# Engineering a nanobody against a DUF465 protein

The target is a DUF465 domain-containing protein from Rhodobacterales.

Target sequence: MGVDGMDFKSSIETLDKYYGRLEKGKAKKIKPSHVEKVISKLQSKEKSLLAEIADTQKDSKIKRLKRKLELLREQQERARWLQKIIGKSSGSAD

Starting nanobody, numbered sequentially along the chain: QVQLQESGGGLVQPGGSLRLSCAASGFTDRPILSNWVRQAPGEGREWVSSIVARTGSTYYADSVKGRFTIARDNVKNTLYLLMDSLKSDDTAVYYCARLDRSPGGGGIFKFSWGQGTQVTVSS

Co-folded model of the target and the binder:
Amino acid sequence: MGVDGMDFKSSIETLDKYYGRLEKGKAKKIKPSHVEKVISKLQSKEKSLLAEIADTQKDSKIKRLKRKLELLREQQERARWLQKIIGKSSGSAD
Amino acid sequence: QVQLQESGGGLVQPGGSLRLSCAASGFTDRPILSNWVRQAPGEGREWVSSIVARTGSTYYADSVKGRFTIARDNVKNTLYLLMDSLKSDDTAVYYCARLDRSPGGGGIFKFSWGQGTQVTVSS
């Protein structure tokens, strides 16, 4: 049972599925509440990573944790962009 | 790593038109979304428009819908923003931004940003 790894990986997979729907022109098949849940999970993971970095003295571990934080922040950006897009209908329906 | 270069900004009167371009060069990952974002002085960044690379589906912020058109030339690897009926509220630095799928494990996606091009709408 990988607590932190499974939540982060699950969030990435969820975003991949949603972006797949977006790529097929199916933005309306993406519920805003589901994207909000992903954003919330990523925010919780960010808090946990920042706390772990603050509590770590070993330079090699800090470097690895900061790389994880970078990757997480990229997923946060992806989720926030998706949230903006699904709230706005495309011109293709008009 | 992809490099993005915007051009086509300038000074225009209200009601006028401009076409912005964003040329992509360098190493490219698999493209997902191409985007325009703008930032007026003293304000945060505002999403303007997106186009899905694979399907060509387009999305617009309410503030620009009906006036702006996003388009992509896959042969030239260039993103466009056609801006009509410009208003003073459209004055901003316009950035292109690109979401690509990285081939590496763990870090699946990468955002890249251009340097920006100034659009000024002034009478």

All structures and effects here are computed rather than measured, with each outcome drawn from a comparison of predicted interfaces.

## 1. L99W

The first mutation enlarges the nanobody's L99, a CDR3 residue resting against target Y19 and R78. Predicted binding is essentially unchanged, so the starting design remains the current lead. Tryptophan keeps the R78 contact but loses Y19, while binder T55 picks up target K24. These changes may offset each other.

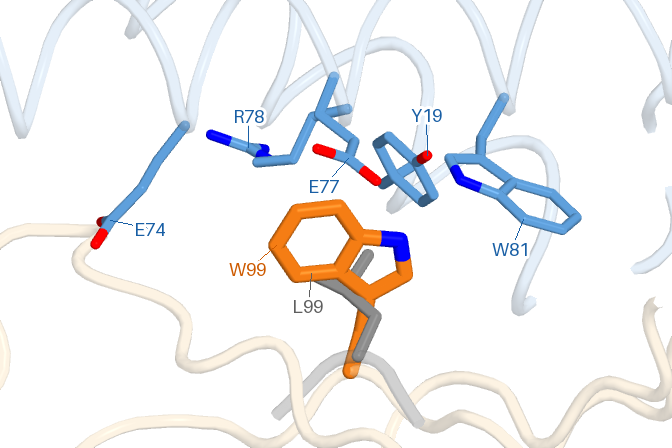
L99W, with the old side chain in gray, the new one in orange, and target Y19, E74, E77, R78 and W81 in blue. Here and below, any dashes link polar atoms that lie close in one sampled model; the text counts only contacts that most of the models share.

## 2. F109L

Also in CDR3, F109 lies against target D16 and R78. With leucine here, the nanobody is predicted to bind more tightly, and this variant becomes the current lead. L109 retains D16 and trades R78 for target Y19. The smaller side chain may settle more easily between these helical residues, at least in this version of the binder.

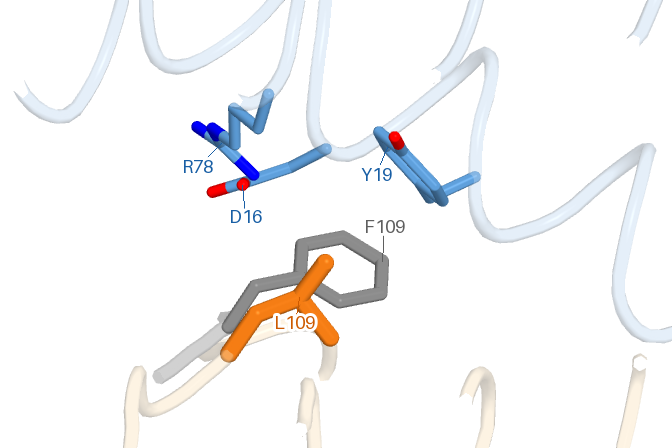
F109L near target D16, Y19 and R78, with the old binder laid onto the new pose.

## 3. L33Y

In the current lead, L33 of CDR1 touches target Y19 and I85. The tyrosine variant is predicted to bind far more weakly and is discarded. It has no reliably modelled placement on the target, so its contacts cannot be read. A rigid ring with a polar tip may simply not fit this hydrophobic patch.

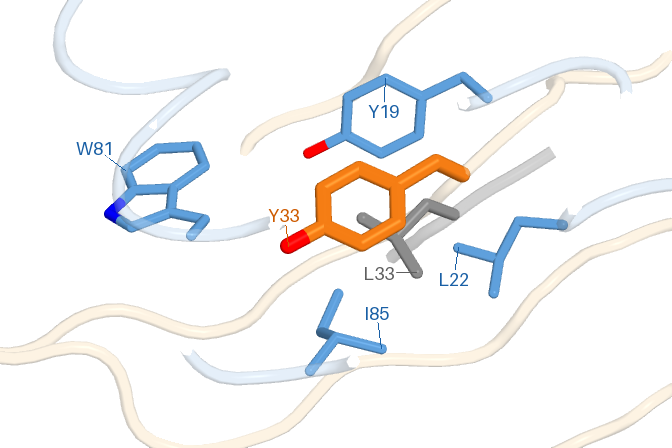
L33Y with target Y19, L22, W81 and I85.

## 4. R54S

This mutation shortens R54, a CDR2 residue that only grazes target E23 and K24. The variant is predicted to bind better, so R54S joins F109L in the current lead. Serine nestles against E23 and hydrogen-bonds to its backbone, while binder L33 gains target W81. A short hydroxyl side chain probably suits this close approach better than a long, flexible arginine.

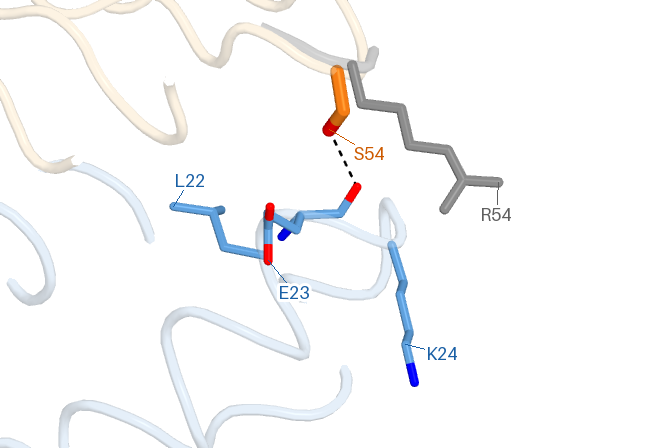
R54S beside target L22, E23 and K24.

## 5. L99W with F109L and R54S

Tryptophan again replaces CDR3 L99, which now contacts target Y19, R78 and W81. This time the nanobody is predicted to bind much worse, and leucine stays. W99 meets target E77 and R78, leaving Y19 and W81. Binder L33 also loses W81, and binder F111 loses target E74 and E77, suggesting that the large ring disturbs neighboring side chains.

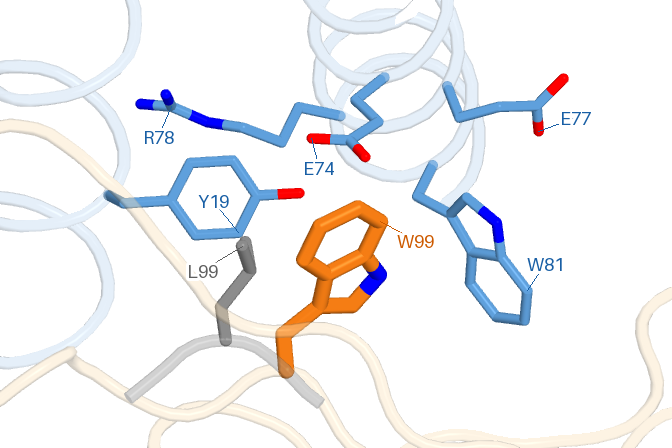
L99W among target Y19, E74, E77, R78 and W81.

## 6. N35Y

N35 in CDR1 sits against target W81. Changing it to tyrosine gives a variant predicted to bind more weakly, which is set aside. Y35 still touches W81, but binder L33 loses target W81 and I85, and binder R30 loses its salt bridge to target E23. The added bulk seems to displace useful packing, despite gains that include a hydrogen bond from the binder's L109 backbone to target D16.

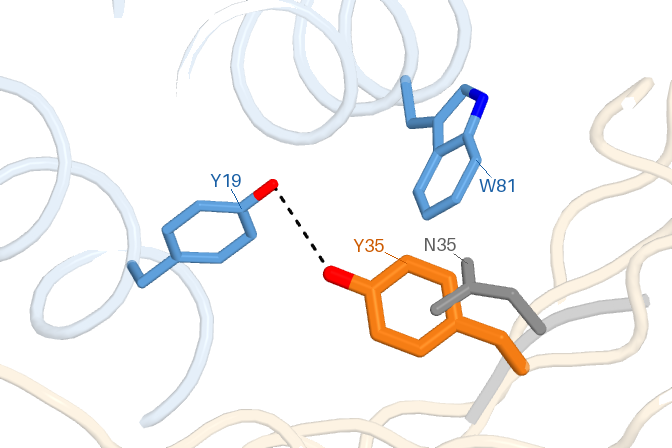
N35Y next to target Y19 and W81.

## 7. I32K

Lysine replaces I32, a CDR1 residue leaning on target E23. The result is predicted to bind worse, and the current lead stands. K32 touches E23 without forming a salt bridge, and the nanobody shifts. Binder L33 exchanges target W81 and I85 for L22, binder R30 loses E23, and binder R101 pairs with target D16. Placing opposite charges nearby apparently does not compensate for the rearrangement.

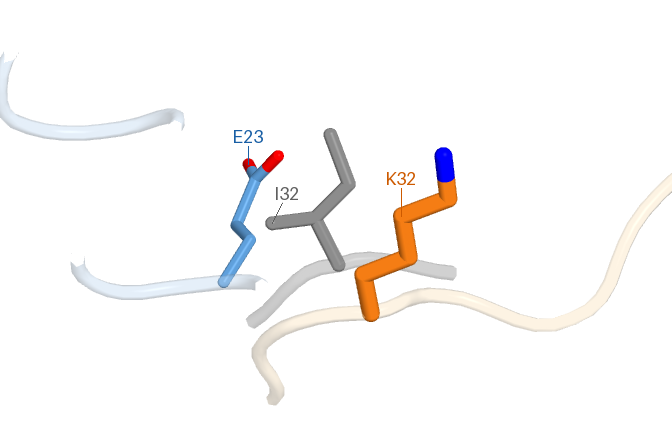
I32K near target E23, with the old binder superimposed on the new pose.

## 8. F111V

F111 in CDR3 spans target E74, E77 and W81. Trimmed to valine at this position, the nanobody is predicted to bind far more tightly, and the current lead takes on F111V. Valine keeps E74 and W81 while giving up E77. A compact side chain plausibly preserves hydrophobic contact with the tryptophan without crowding the acidic residues nearby.

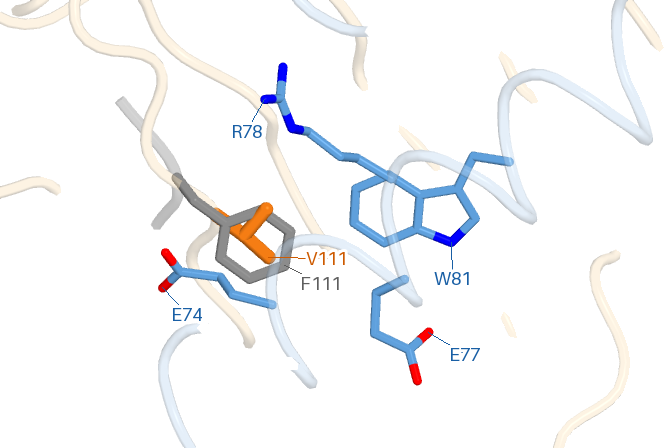
F111V with target E74, E77, R78 and W81.

## 9. L99W with F109L, R54S and F111V

In the updated CDR3, L99 touches target Y19 and R78 and is again changed to tryptophan. The variant is predicted to bind much more weakly and is dropped. W99 contacts target Y19, R78 and W81, even hydrogen-bonding to Y19, and framework V37 and W47 also reach W81. However, binder L33 and A97 lose W81, and binder L109 loses target D16. The new contacts probably come at the expense of a better overall fit.

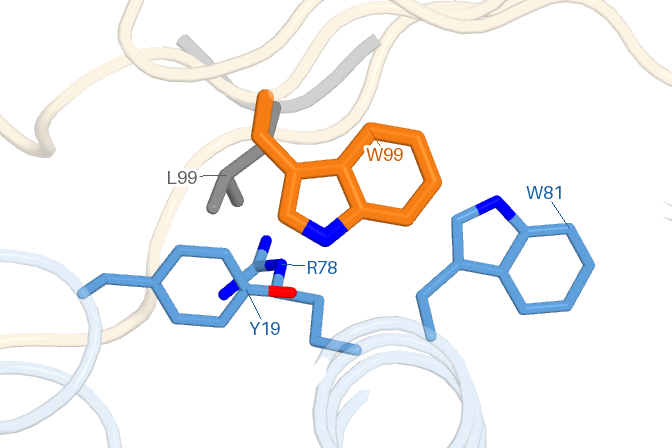
L99W alongside target Y19, R78 and W81.

## 10. I32H

Histidine now takes the place of CDR1 I32, which rests on target E23. Predicted binding is far worse, so isoleucine is retained. H32 keeps E23 and adds target Y19, but binder R30 loses its salt bridge and binder Y59 parts from target K88 and S89. Together with I32K, this suggests that larger, more polar residues here alter how the nanobody sits.

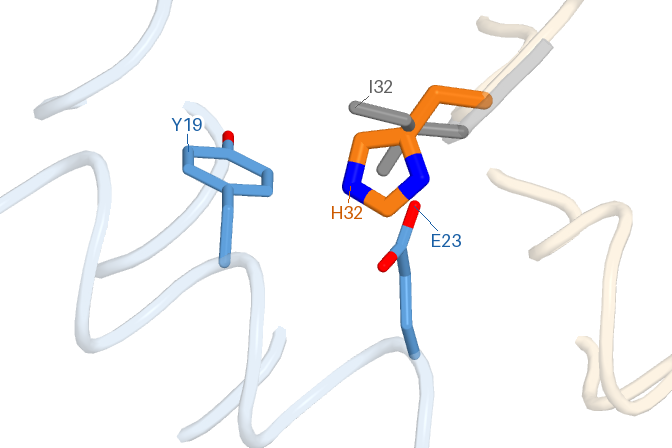
I32H beside target Y19 and E23.

## 11. R30S

R30 in CDR1 forms a salt bridge with target E23. The serine variant is predicted to bind about as well as the current lead and is not adopted. S30 makes no lasting contact with the target. The bridge therefore seems dispensable, and its loss alone is unlikely to explain the earlier setbacks.

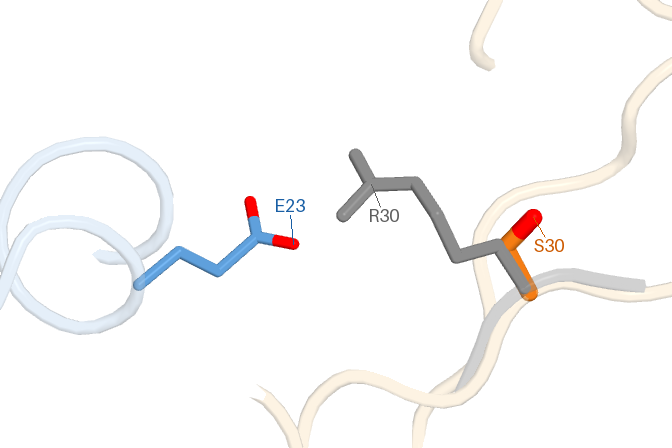
R30S near target E23.

## 12. L33N

This mutation puts asparagine in place of CDR1 L33, which contacts target Y19, W81 and I85. The nanobody is predicted to bind more weakly, so leucine remains. N33 merely brushes those residues, and binder L109 loses target R78 as binder V111 gains it. Though close to leucine in size, a polar amide is probably a poor partner for this nonpolar surface.

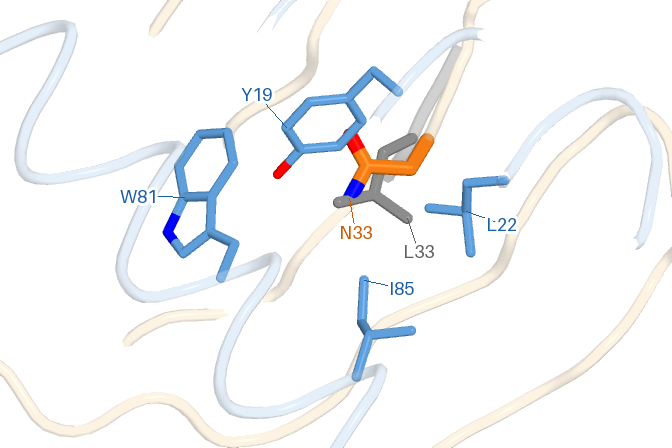
L33N among target Y19, L22, W81 and I85.

## 13. V111Y

V111 of CDR3 lies against target E74 and W81. With tyrosine there, the variant is predicted to bind much worse and is rejected. Y111 keeps both contacts and reaches target E77, as phenylalanine did, while binder L109 loses target R78. Both aromatic residues trail valine, which points to a size limit.

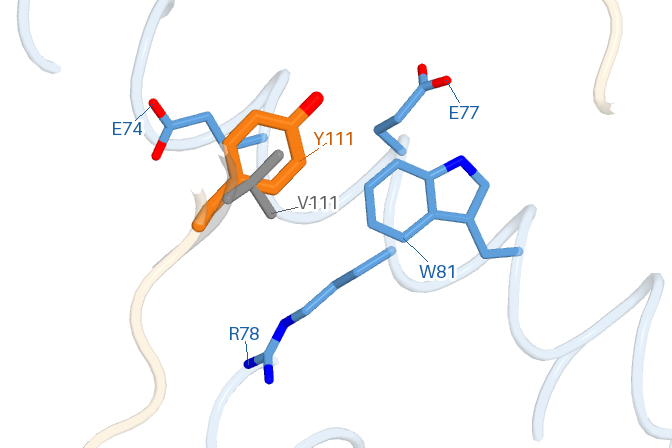
V111Y next to target E74, E77, R78 and W81.

## 14. L33W

Tryptophan replaces CDR1 L33 where it meets target Y19, W81 and I85. The prediction is for far weaker binding, leaving the current lead in place. As with tyrosine, no trustworthy arrangement of the complex emerges. Hydrophobic character alone appears insufficient when the side chain is this large.

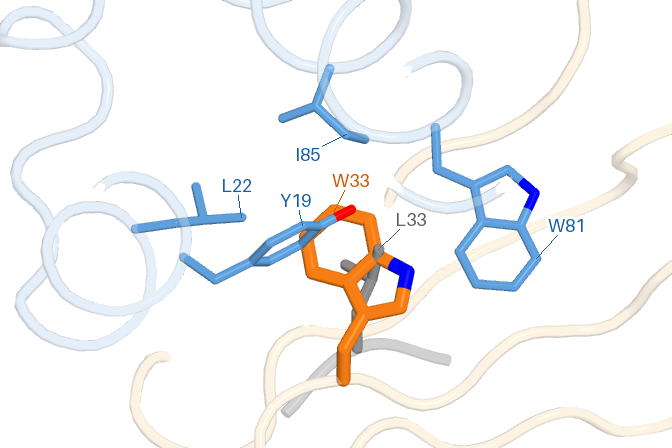
L33W with target Y19, L22, W81 and I85.

## 15. S57Q

S57 in CDR2, which only skims target S90, is lengthened to glutamine. Predicted binding hardly moves, and serine is kept. Q57 finds no consistent partner on the target, so this position likely contributes little with either residue.

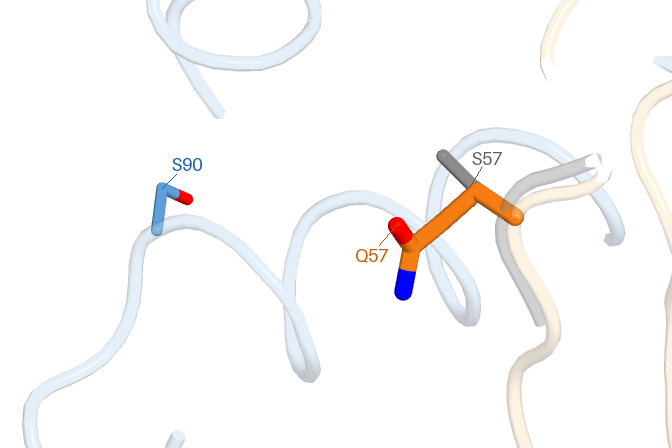
S57Q near target S90.

## 16. L109F

This mutation restores the original phenylalanine in CDR3, where L109 now touches target D16 and R78. The variant is predicted to bind about equally well, and the current lead keeps leucine. F109 has the same partners, while binder I32 gains target Y19. Leucine's earlier advantage seems to depend on the surrounding sequence, although the contacts do not show why.

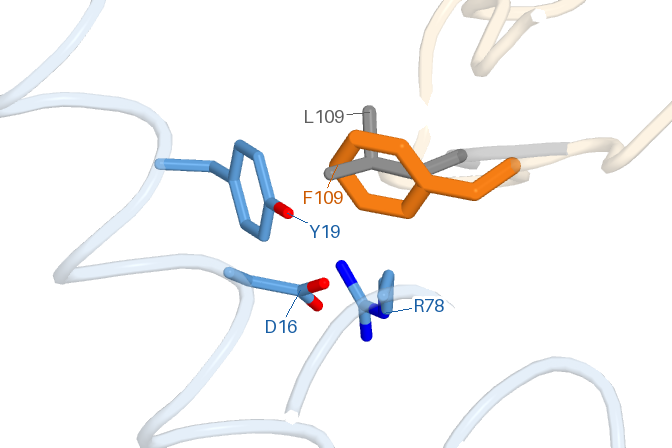
L109F beside target D16, Y19 and R78.

## The best design and what the target favors

The best design carries R54S, F109L and F111V. It has a confidently modelled interface and is predicted to bind far more tightly than the starting nanobody.

Final sequence: QVQLQESGGGLVQPGGSLRLSCAASGFTDRPILSNWVRQAPGEGREWVSSIVASTGSTYYADSVKGRFTIARDNVKNTLYLLMDSLKSDDTAVYYCARLDRSPGGGGILKVSWGQGTQVTVSS

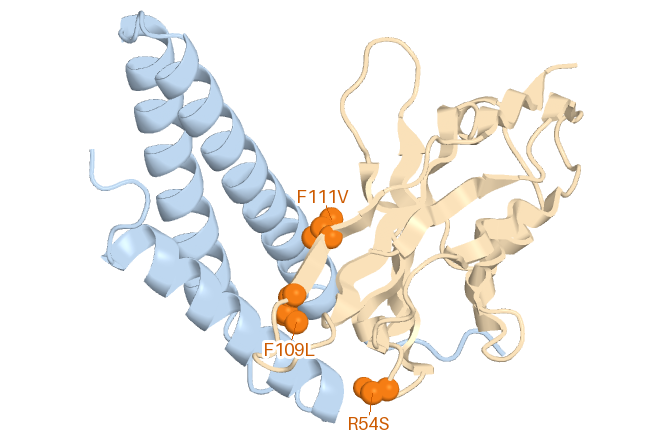
The whole final complex, with the target in pale blue, the binder in pale orange, and the R54S, F109L and F111V side chains as orange spheres.

The predictions favor compact side chains around the target's helical Y19, R78, W81 and I85. On the binder, that means leucine at 33 and 99, asparagine over tyrosine at 35, and especially valine over an aromatic residue at 111. Position 109 accepts leucine or phenylalanine in the final design.

Near target E23, the preferred binder residues are isoleucine at 32 and a backbone-bonding serine at 54, while positions 30 and 57 tolerate the changes tried. Binder W47, Y59 and D62 gather around target K88, and binder W113 meets target E77 and W81, though no variant tests their importance.

The predictions argue against aromatic rings at binder positions 33, 35 and 111, tryptophan at 99, asparagine at 33, and lysine or histidine at 32. On this surface, they favor side chains that fit alongside their neighbors over larger ones that merely reach more of the target.